The target is a deoxynucleoside kinase domain-containing protein from Lactuca, or possibly one domain of it.

Target sequence: MDENQVFPKVDVHYNGTFVPNPLVYFALEVLQLNEDANEFVFFDFIKYVEKLIDFRCKHVYFYIPEARLSERLQTLQNKCDYSEFLEVANAYRHVDVYIDHDNEPIFEWIQKEQPNNE

Starting binder sequence: SLEEIGRLYFELRRRFPGLEKEARKSLREARRFPGDPELRREIYRRIDETKDPEGRRLFRETIELAYAEQ

Modelled complex:
């Protein structure tokens, strides 16, 4: 499978769009990063990705490897988010990152399936 | 199927880039609010007002499939 995976695999999905019900990302392009995400701070990571894909990373998300995207998609917008992203990446050895190029964030789509404290 | 919706949208974006934003907005609205008859009527009006016949056809096909995937 993986011969000698030293650091987590990060796949960046870009140049696509999110569509809801169910939440999916229609991906046009995927880029596997060649660098260890643990070696970056958040801002440098974003600059690195922006240079590679040649798009601005306005709204960024990551997915915890599970069946439902709408419950496992999380924002990647600040240093605190980046810390959680690294924890997931190191625990699962693979994480998907999604670059949303639309002006409207999808926050309400992520929260739609979350049960309230009932 | 969701894969077919994506393929149609991708083809529409590639061949008719001027329709991309309106088609994406309509696709997202159709999926968010499938039971809204006024919105559905508005979306079909956007399709009908599309001047290029082939662009209009792709736009319509994409939206029809988006509503059918209930």

All the structures and outcomes here are model predictions, not experimental results.

## Mutant 1: Y9M/R24N

Tyr9, on the binder's first helix, rests against target Thr17. Arg24, on the second helix, also touches Thr17 and forms a salt bridge with target Asp102. Swapping in Y9M/R24N is predicted to give a weaker binder, so the starting design remains the current lead. Met9 finds no stable contact, and Asn24 reaches only Thr17. Losing either the aromatic ring or the charge pair could account for the drop.

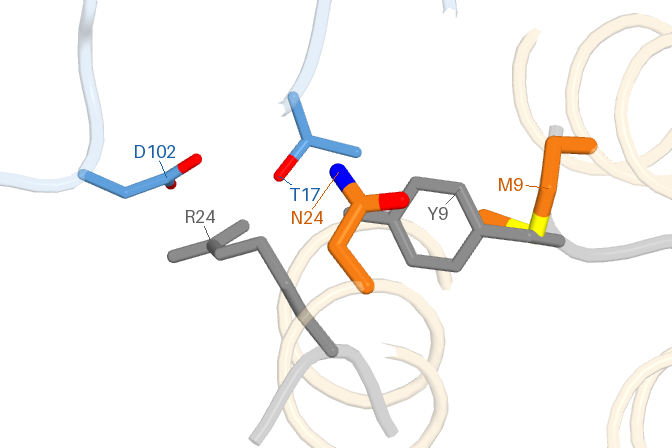
R24N and Y9M with target Thr17 and Asp102, showing old side chains in gray, new ones in orange and target residues in blue. Dashes in these pictures mark polar contacts in a single prediction; the text goes by what most predictions agree on, which may be fewer bonds.

## Mutant 2: F10N/R28K

Binder Phe10 lies against target Leu28. Binder Arg28 hydrogen-bonds to target Thr17, pairs with Asp102 and leans on Trp109. Predicted affinity increases after F10N/R28K, and this becomes the current lead. Asn10 still touches Leu28, while Lys28 keeps the arginine's partners and adds a salt bridge to target Glu104. A compact amine may suit this acidic loop, though either edit could be responsible. Binder Arg32 now sits close to the like charge of target Lys112.

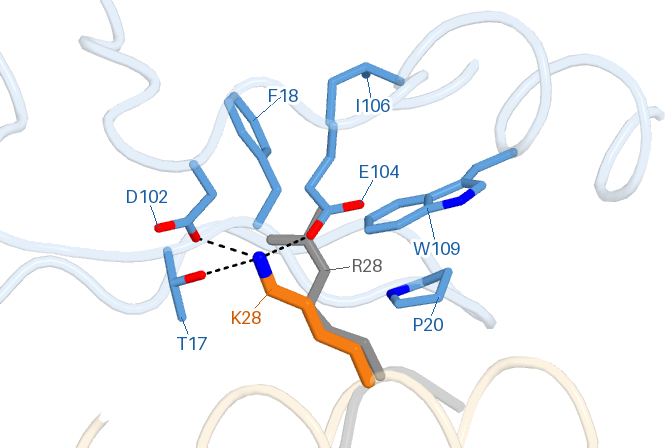
R28K with target residues including Thr17, Asp102, Glu104 and Trp109.

## Mutant 3: L2F/R24L

Leu2, at the start of the binder's first helix, touches target Pro22, and binder Arg24 pairs with target Asp102. L2F/R24L greatly weakens predicted binding and is dropped. The complex cannot be modelled reliably, so there are no new contacts to read. Leucine cannot replace the salt bridge, but extra bulk beside Pro22 might also contribute.

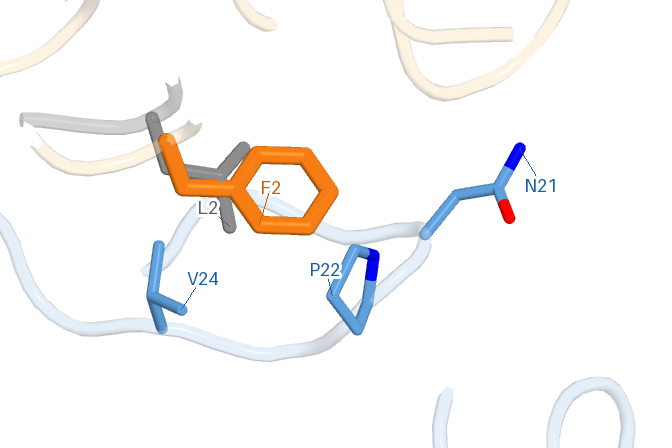
L2F with target Asn21, Pro22 and Val24.

## Mutant 4: G6H

Gly6, in the binder's first helix, only grazes target Phe26. In the model, G6H seems to help binding, and it is carried into the current lead. His6 lies against target Phe26 and Ala27 and hydrogen-bonds to the Ala27 backbone. The gain belongs to this one edit, probably because the imidazole both fills empty space and offers a polar partner to the target's strand. Replacing glycine may also steady the helix.

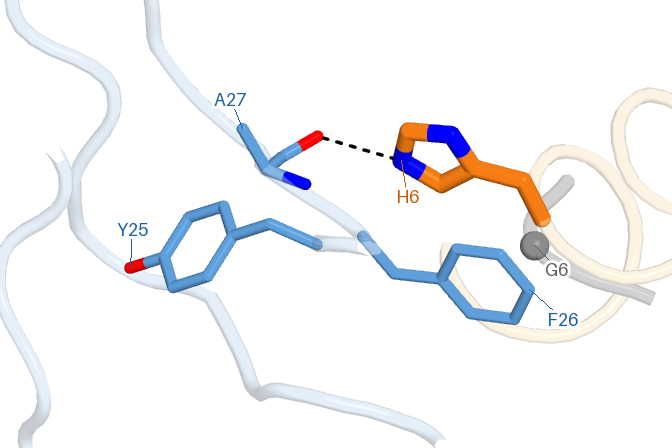
G6H with target Tyr25, Phe26 and Ala27.

## Mutant 5: R24L/L27F

Binder Arg24 contacts target Thr17 and Asp102, while binder Leu27, a turn further along, sits against target Val19 and Phe26. According to the prediction, R24L/L27F binds far worse than the current lead and is discarded. Leu24 keeps only Thr17, and Phe27 retains the leucine's partners. Elsewhere, binder His6 and Asn10 lose contacts with target Ala27, and binder Arg31 leaves target Val19. The larger ring may pry the interface open, but the missing salt bridge is also a candidate.

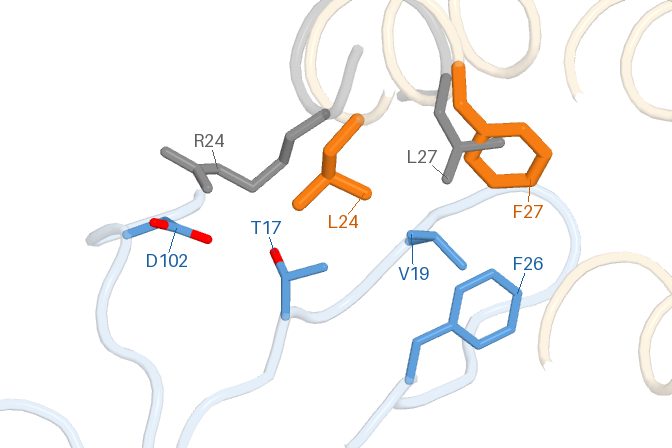
L27F and R24L with target Thr17, Val19, Phe26 and Asp102.

## Mutant 6: H6K

Binder His6 touches target Phe26 and Ala27 and hydrogen-bonds to the latter's backbone. When H6K is introduced, the modelled complex is weaker, so histidine stays. Lys6 reaches Phe26 but loses Ala27 altogether, and binder Lys28 slips off target Trp109. A flexible chain apparently cannot reproduce the ring's combination of packing and a well-placed hydrogen bond.

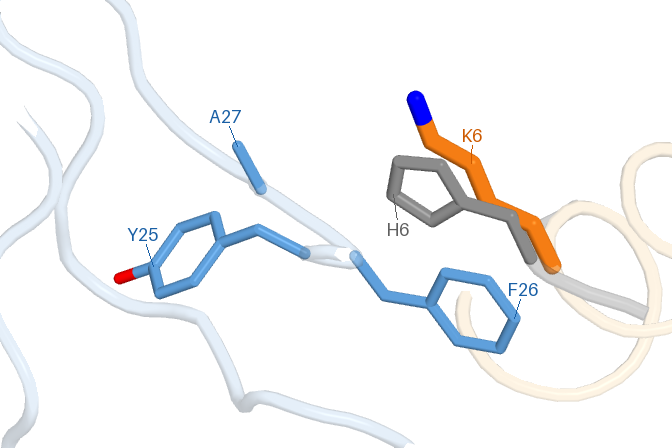
H6K with target Tyr25, Phe26 and Ala27.

## Mutant 7: H6E/K28R

Binder His6 engages target Phe26 and Ala27, and binder Lys28 contacts target Thr17, Asp102, Glu104 and Trp109. Introducing H6E/K28R is expected to leave a weaker binder, and neither edit is kept. Glu6 touches only Phe26, and binder Asn10 loses its hydrogen bond to the Ala27 backbone. Arg28 trades Glu104 for target Asp100, while binder Arg32 picks up Glu104. With the acidic loop still well paired, the loss at Ala27 looks the likelier cause.

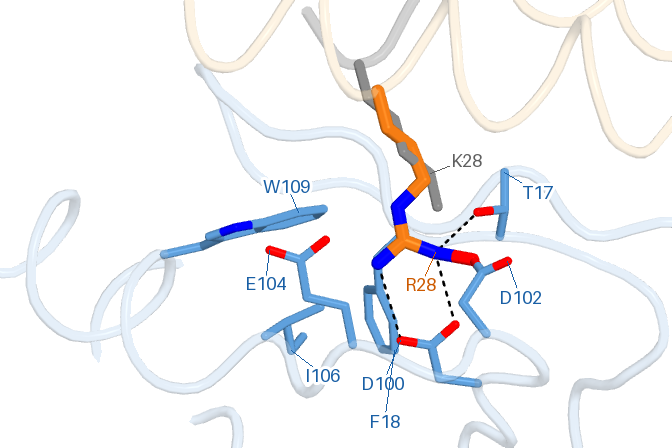
K28R with target residues including Asp100, Asp102, Glu104 and Trp109.

## Mutant 8: L27P

Leu27, within the binder's second helix, covers target Val19 and Phe26. Computed affinity falls sharply with L27P, and the current lead stands. No dependable binding arrangement emerges. Proline lacks the amide hydrogen a helix needs and offers less hydrophobic reach, so it probably disturbs both the helix and its fit.

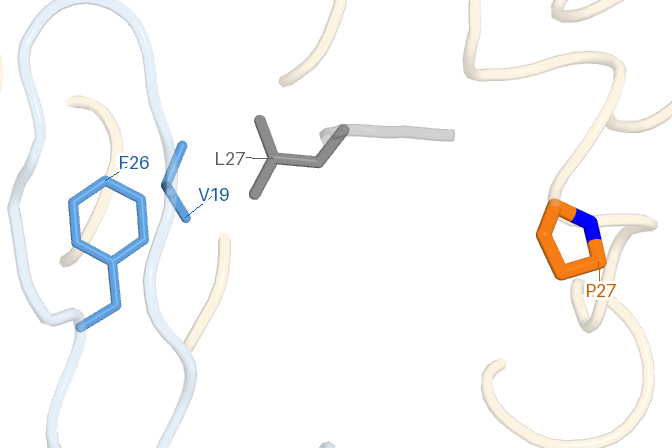
L27P, laid onto the earlier design's pose, with target Val19 and Phe26.

## Mutant 9: H6V/R32D

Binder His6 sits at target Phe26 and Ala27, and binder Arg32 lies across target Pro20 and Trp109. H6V/R32D is predicted to weaken binding severely and is rejected. The binder's placement becomes uncertain. Valine's side chain cannot hydrogen-bond to Ala27, and a short, charged aspartate seems a poor cover for proline and tryptophan rings, so both edits are suspect.

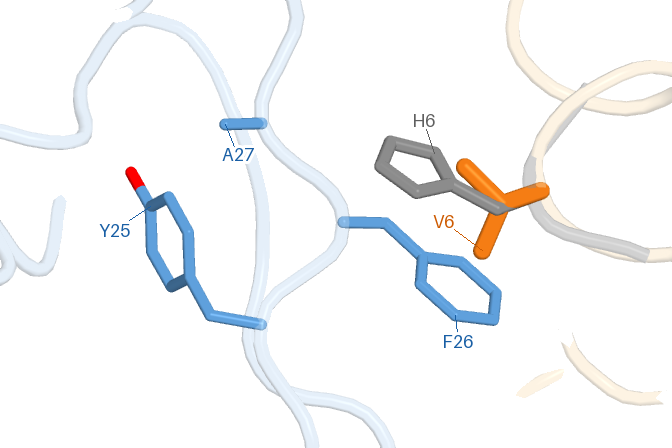
H6V, laid onto the earlier design's pose, with target Tyr25, Phe26 and Ala27.

## Mutant 10: H6V/K28R

Binder His6 bonds to the target's Ala27 backbone, and binder Lys28 bridges target Asp102 and Glu104. H6V/K28R seems to hurt predicted binding badly, leaving the current lead in place. Again the model cannot settle on a complex. Arg28 gave a defined interface alongside Glu6, which points toward valine, whose branched side chain may fit poorly both in the helix and against the strand.

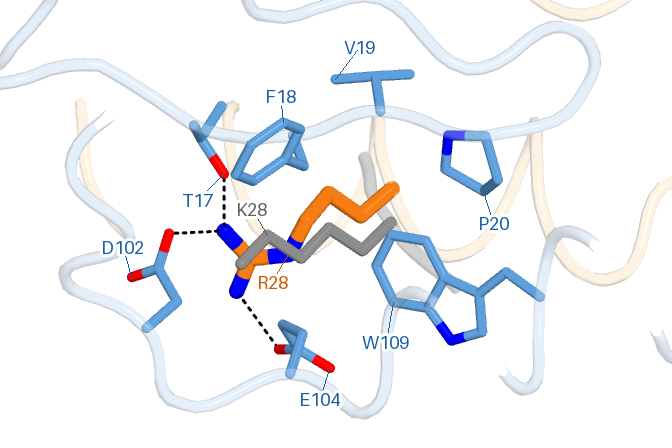
K28R with target residues including Thr17, Asp102, Glu104 and Trp109.

## Mutant 11: H6G/K28R

These edits restore the starting residues in place of binder His6, at target Phe26 and Ala27, and binder Lys28, at target Thr17 and the acidic loop. The prediction has H6G/K28R binding worse than the current lead, so it is set aside. Gly6 scarcely reaches Phe26. Arg28 holds Thr17, Asp102, Glu104 and Trp109 and adds a hydrogen bond to the target's Phe18 backbone. Given the fourth mutant, losing histidine could explain the decline by itself.

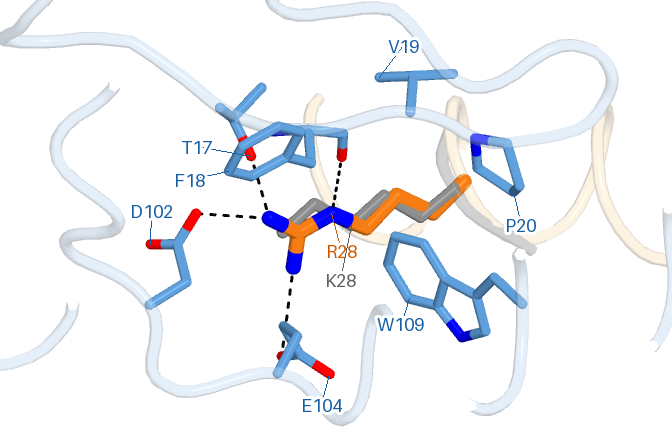
K28R with target residues including Thr17, Phe18, Asp102 and Glu104.

## Mutant 12: L27R/R32K

Binder Leu27 meets target Val19 and Phe26, and binder Arg32 meets target Pro20 and Trp109. With L27R/R32K, the computed complex is much weaker, and the edits are dropped. There is no trustworthy structure to inspect. R32K is chemically conservative, so the likelier problem is Arg27 bringing a charge onto a hydrophobic patch.

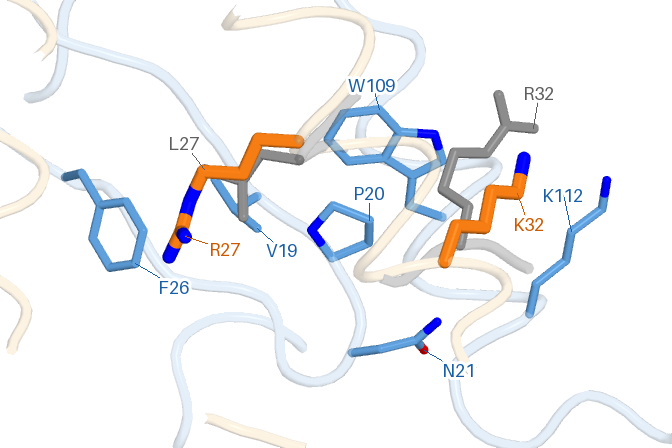
R32K and L27R with target residues including Val19, Pro20, Phe26 and Trp109.

## Mutant 13: H6F/R24L

Binder His6 contacts target Phe26 and Ala27, and binder Arg24 contacts target Thr17 and Asp102. Swapping in H6F/R24L is predicted to give a far weaker binder, and the current lead is retained. The model offers no reliable docking. Phenylalanine keeps a ring but lacks histidine's hydrogen-bonding nitrogens. R24L has accompanied large losses before, however, so this says little about Phe6 alone.

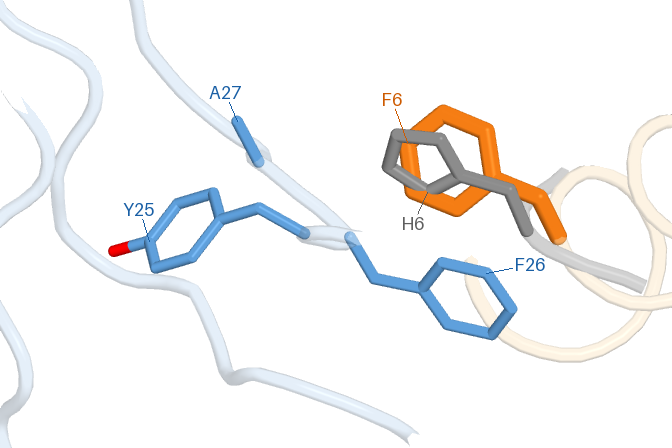
H6F with target Tyr25, Phe26 and Ala27.

## Mutant 14: R14E/L27A

Arg14, on the binder's first helix, touches target Leu28, and binder Leu27 touches target Val19 and Phe26. Expected affinity decreases steeply following R14E/L27A, which is not kept. The binding mode is unresolved. Alanine probably leaves the hydrophobic patch uncovered, although reversing the charge at position 14 near an acidic target could matter too.

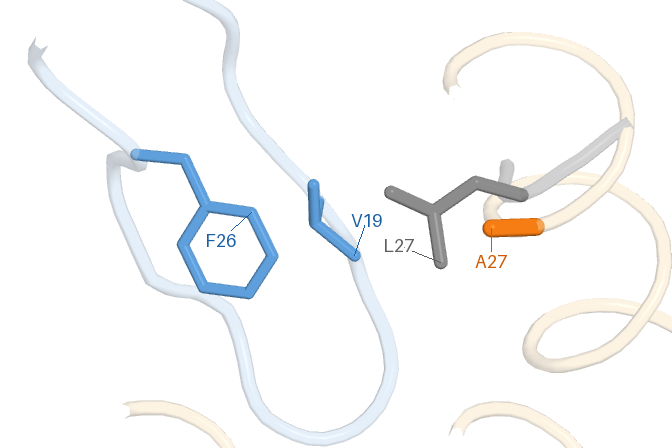
L27A, laid onto the earlier design's pose, with target Val19 and Phe26.

## Mutant 15: Y9H/R24F

In the current lead, binder Tyr9 spans target Thr17 and Phe26, beside the salt bridge from binder Arg24 to target Asp102. Y9H/R24F markedly weakens modelled binding and is discarded. His9 makes no lasting contact, and Phe24 touches only Thr17. This echoes the first mutant: tyrosine's reach and arginine's charge disappear together, and their shares of the loss cannot be separated.

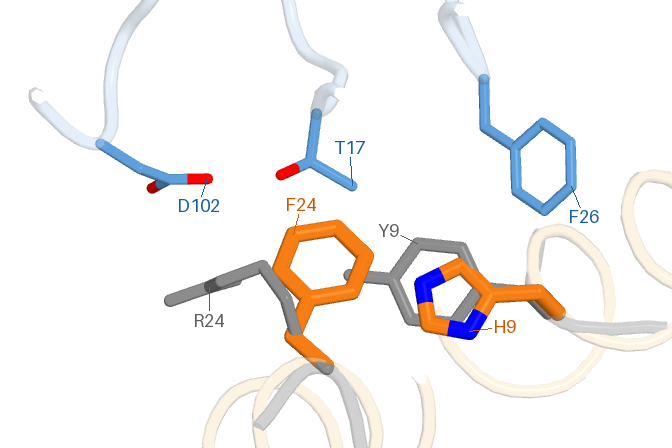
R24F and Y9H with target Thr17, Phe26 and Asp102.

## Mutant 16: R24L/K28L

Binder Arg24 and Lys28 both touch target Thr17 and pair with Asp102, and Lys28 also reaches target Glu104 and Trp109. In the prediction, R24L/K28L seems to hurt binding greatly, so the current lead holds. The binder docks differently, with its Leu24 against target Phe26 and Leu28, and its own Leu28 against target Gly16, Thr17 and Leu28. Without these positive charges, the acidic loop presumably no longer holds the second helix in register.

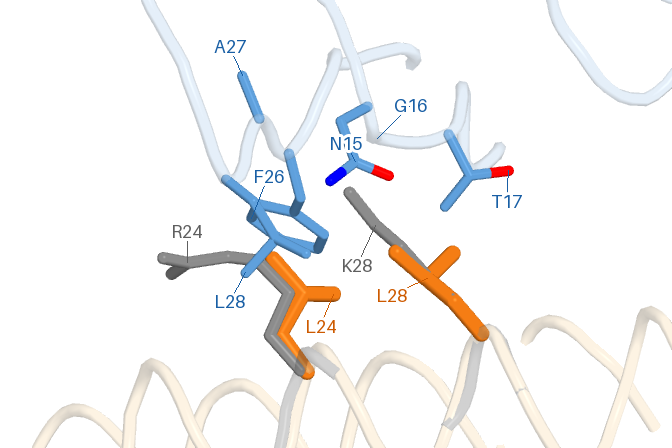
K28L and R24L, with the old binder laid onto the new pose, beside target residues including Gly16, Thr17, Phe26 and Leu28.

## Mutant 17: N10K/R32L

Binder Asn10 touches target Leu28 and hydrogen-bonds to the Ala27 backbone, while binder Arg32 rests on target Pro20 and Trp109. According to the prediction, N10K/R32L binds better than the current lead and replaces it. Lys10 keeps Leu28 but gives up the hydrogen bond. Leu32 covers Pro20 and Trp109, and its backbone hydrogen-bonds to target Lys112. Binder Arg14 gains a bond to the target's Leu28 backbone, while binder Arg13 loses one to the Asn15 backbone. Leucine plausibly suits the rings and removes a positive charge near Lys112, but neither edit is tested alone.

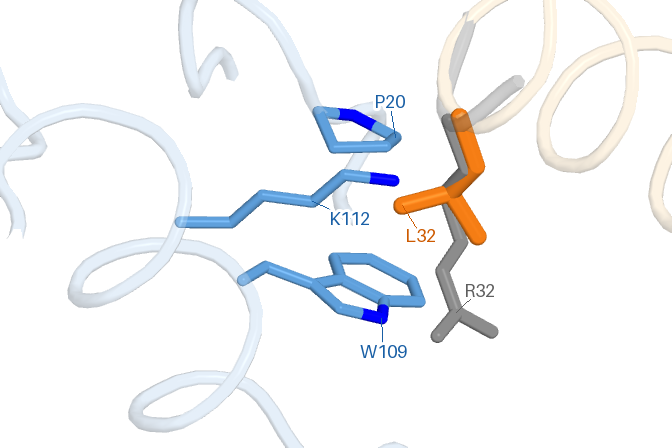
R32L with target Pro20, Trp109 and Lys112.

## The final design

The best design overall carries G6H/F10K/R28K/R32L. It is predicted to bind far better than the start, with a confidently modelled interface.

Final binder sequence: SLEEIHRLYKELRRRFPGLEKEARKSLKEARLFPGDPELRREIYRRIDETKDPEGRRLFRETIELAYAEQ

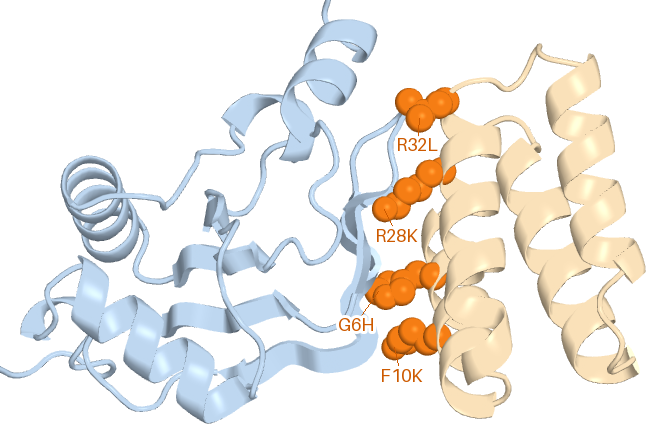
The whole final complex, with the target pale blue, the binder pale orange and side chains that differ from the start as orange spheres.

## What the target wants

Along the binder's first helix, the predictions favor histidine at position 6, covering target Phe26 and bonding to the Ala27 backbone. This is the only gain traced to a single edit. They also favor keeping Tyr9 against target Thr17, Phe26 and Leu28. Position 10 appears more tolerant, since phenylalanine, asparagine and lysine all reach Leu28.

On the second helix, they favor positive charges at positions 24 and 28 facing target Asp102 and Glu104, with arginine at 24 and perhaps lysine at 28. Leucine suits position 27 over target Val19 and Phe26, and probably position 32 over Pro20 and Trp109. Binder Leu2, Ile5, Arg13, Arg14 and Arg31 complete the interface, though none is varied alone.

The predictions argue against glycine, lysine, glutamate or valine at position 6, neutral residues at 24, and proline at 27. Smaller, bulkier or charged replacements for Leu27 also fare badly, though always alongside another edit. Overall, they favor snug hydrophobic contacts and backbone hydrogen bonds along the target's strands, with positive charge directed at its acidic loop.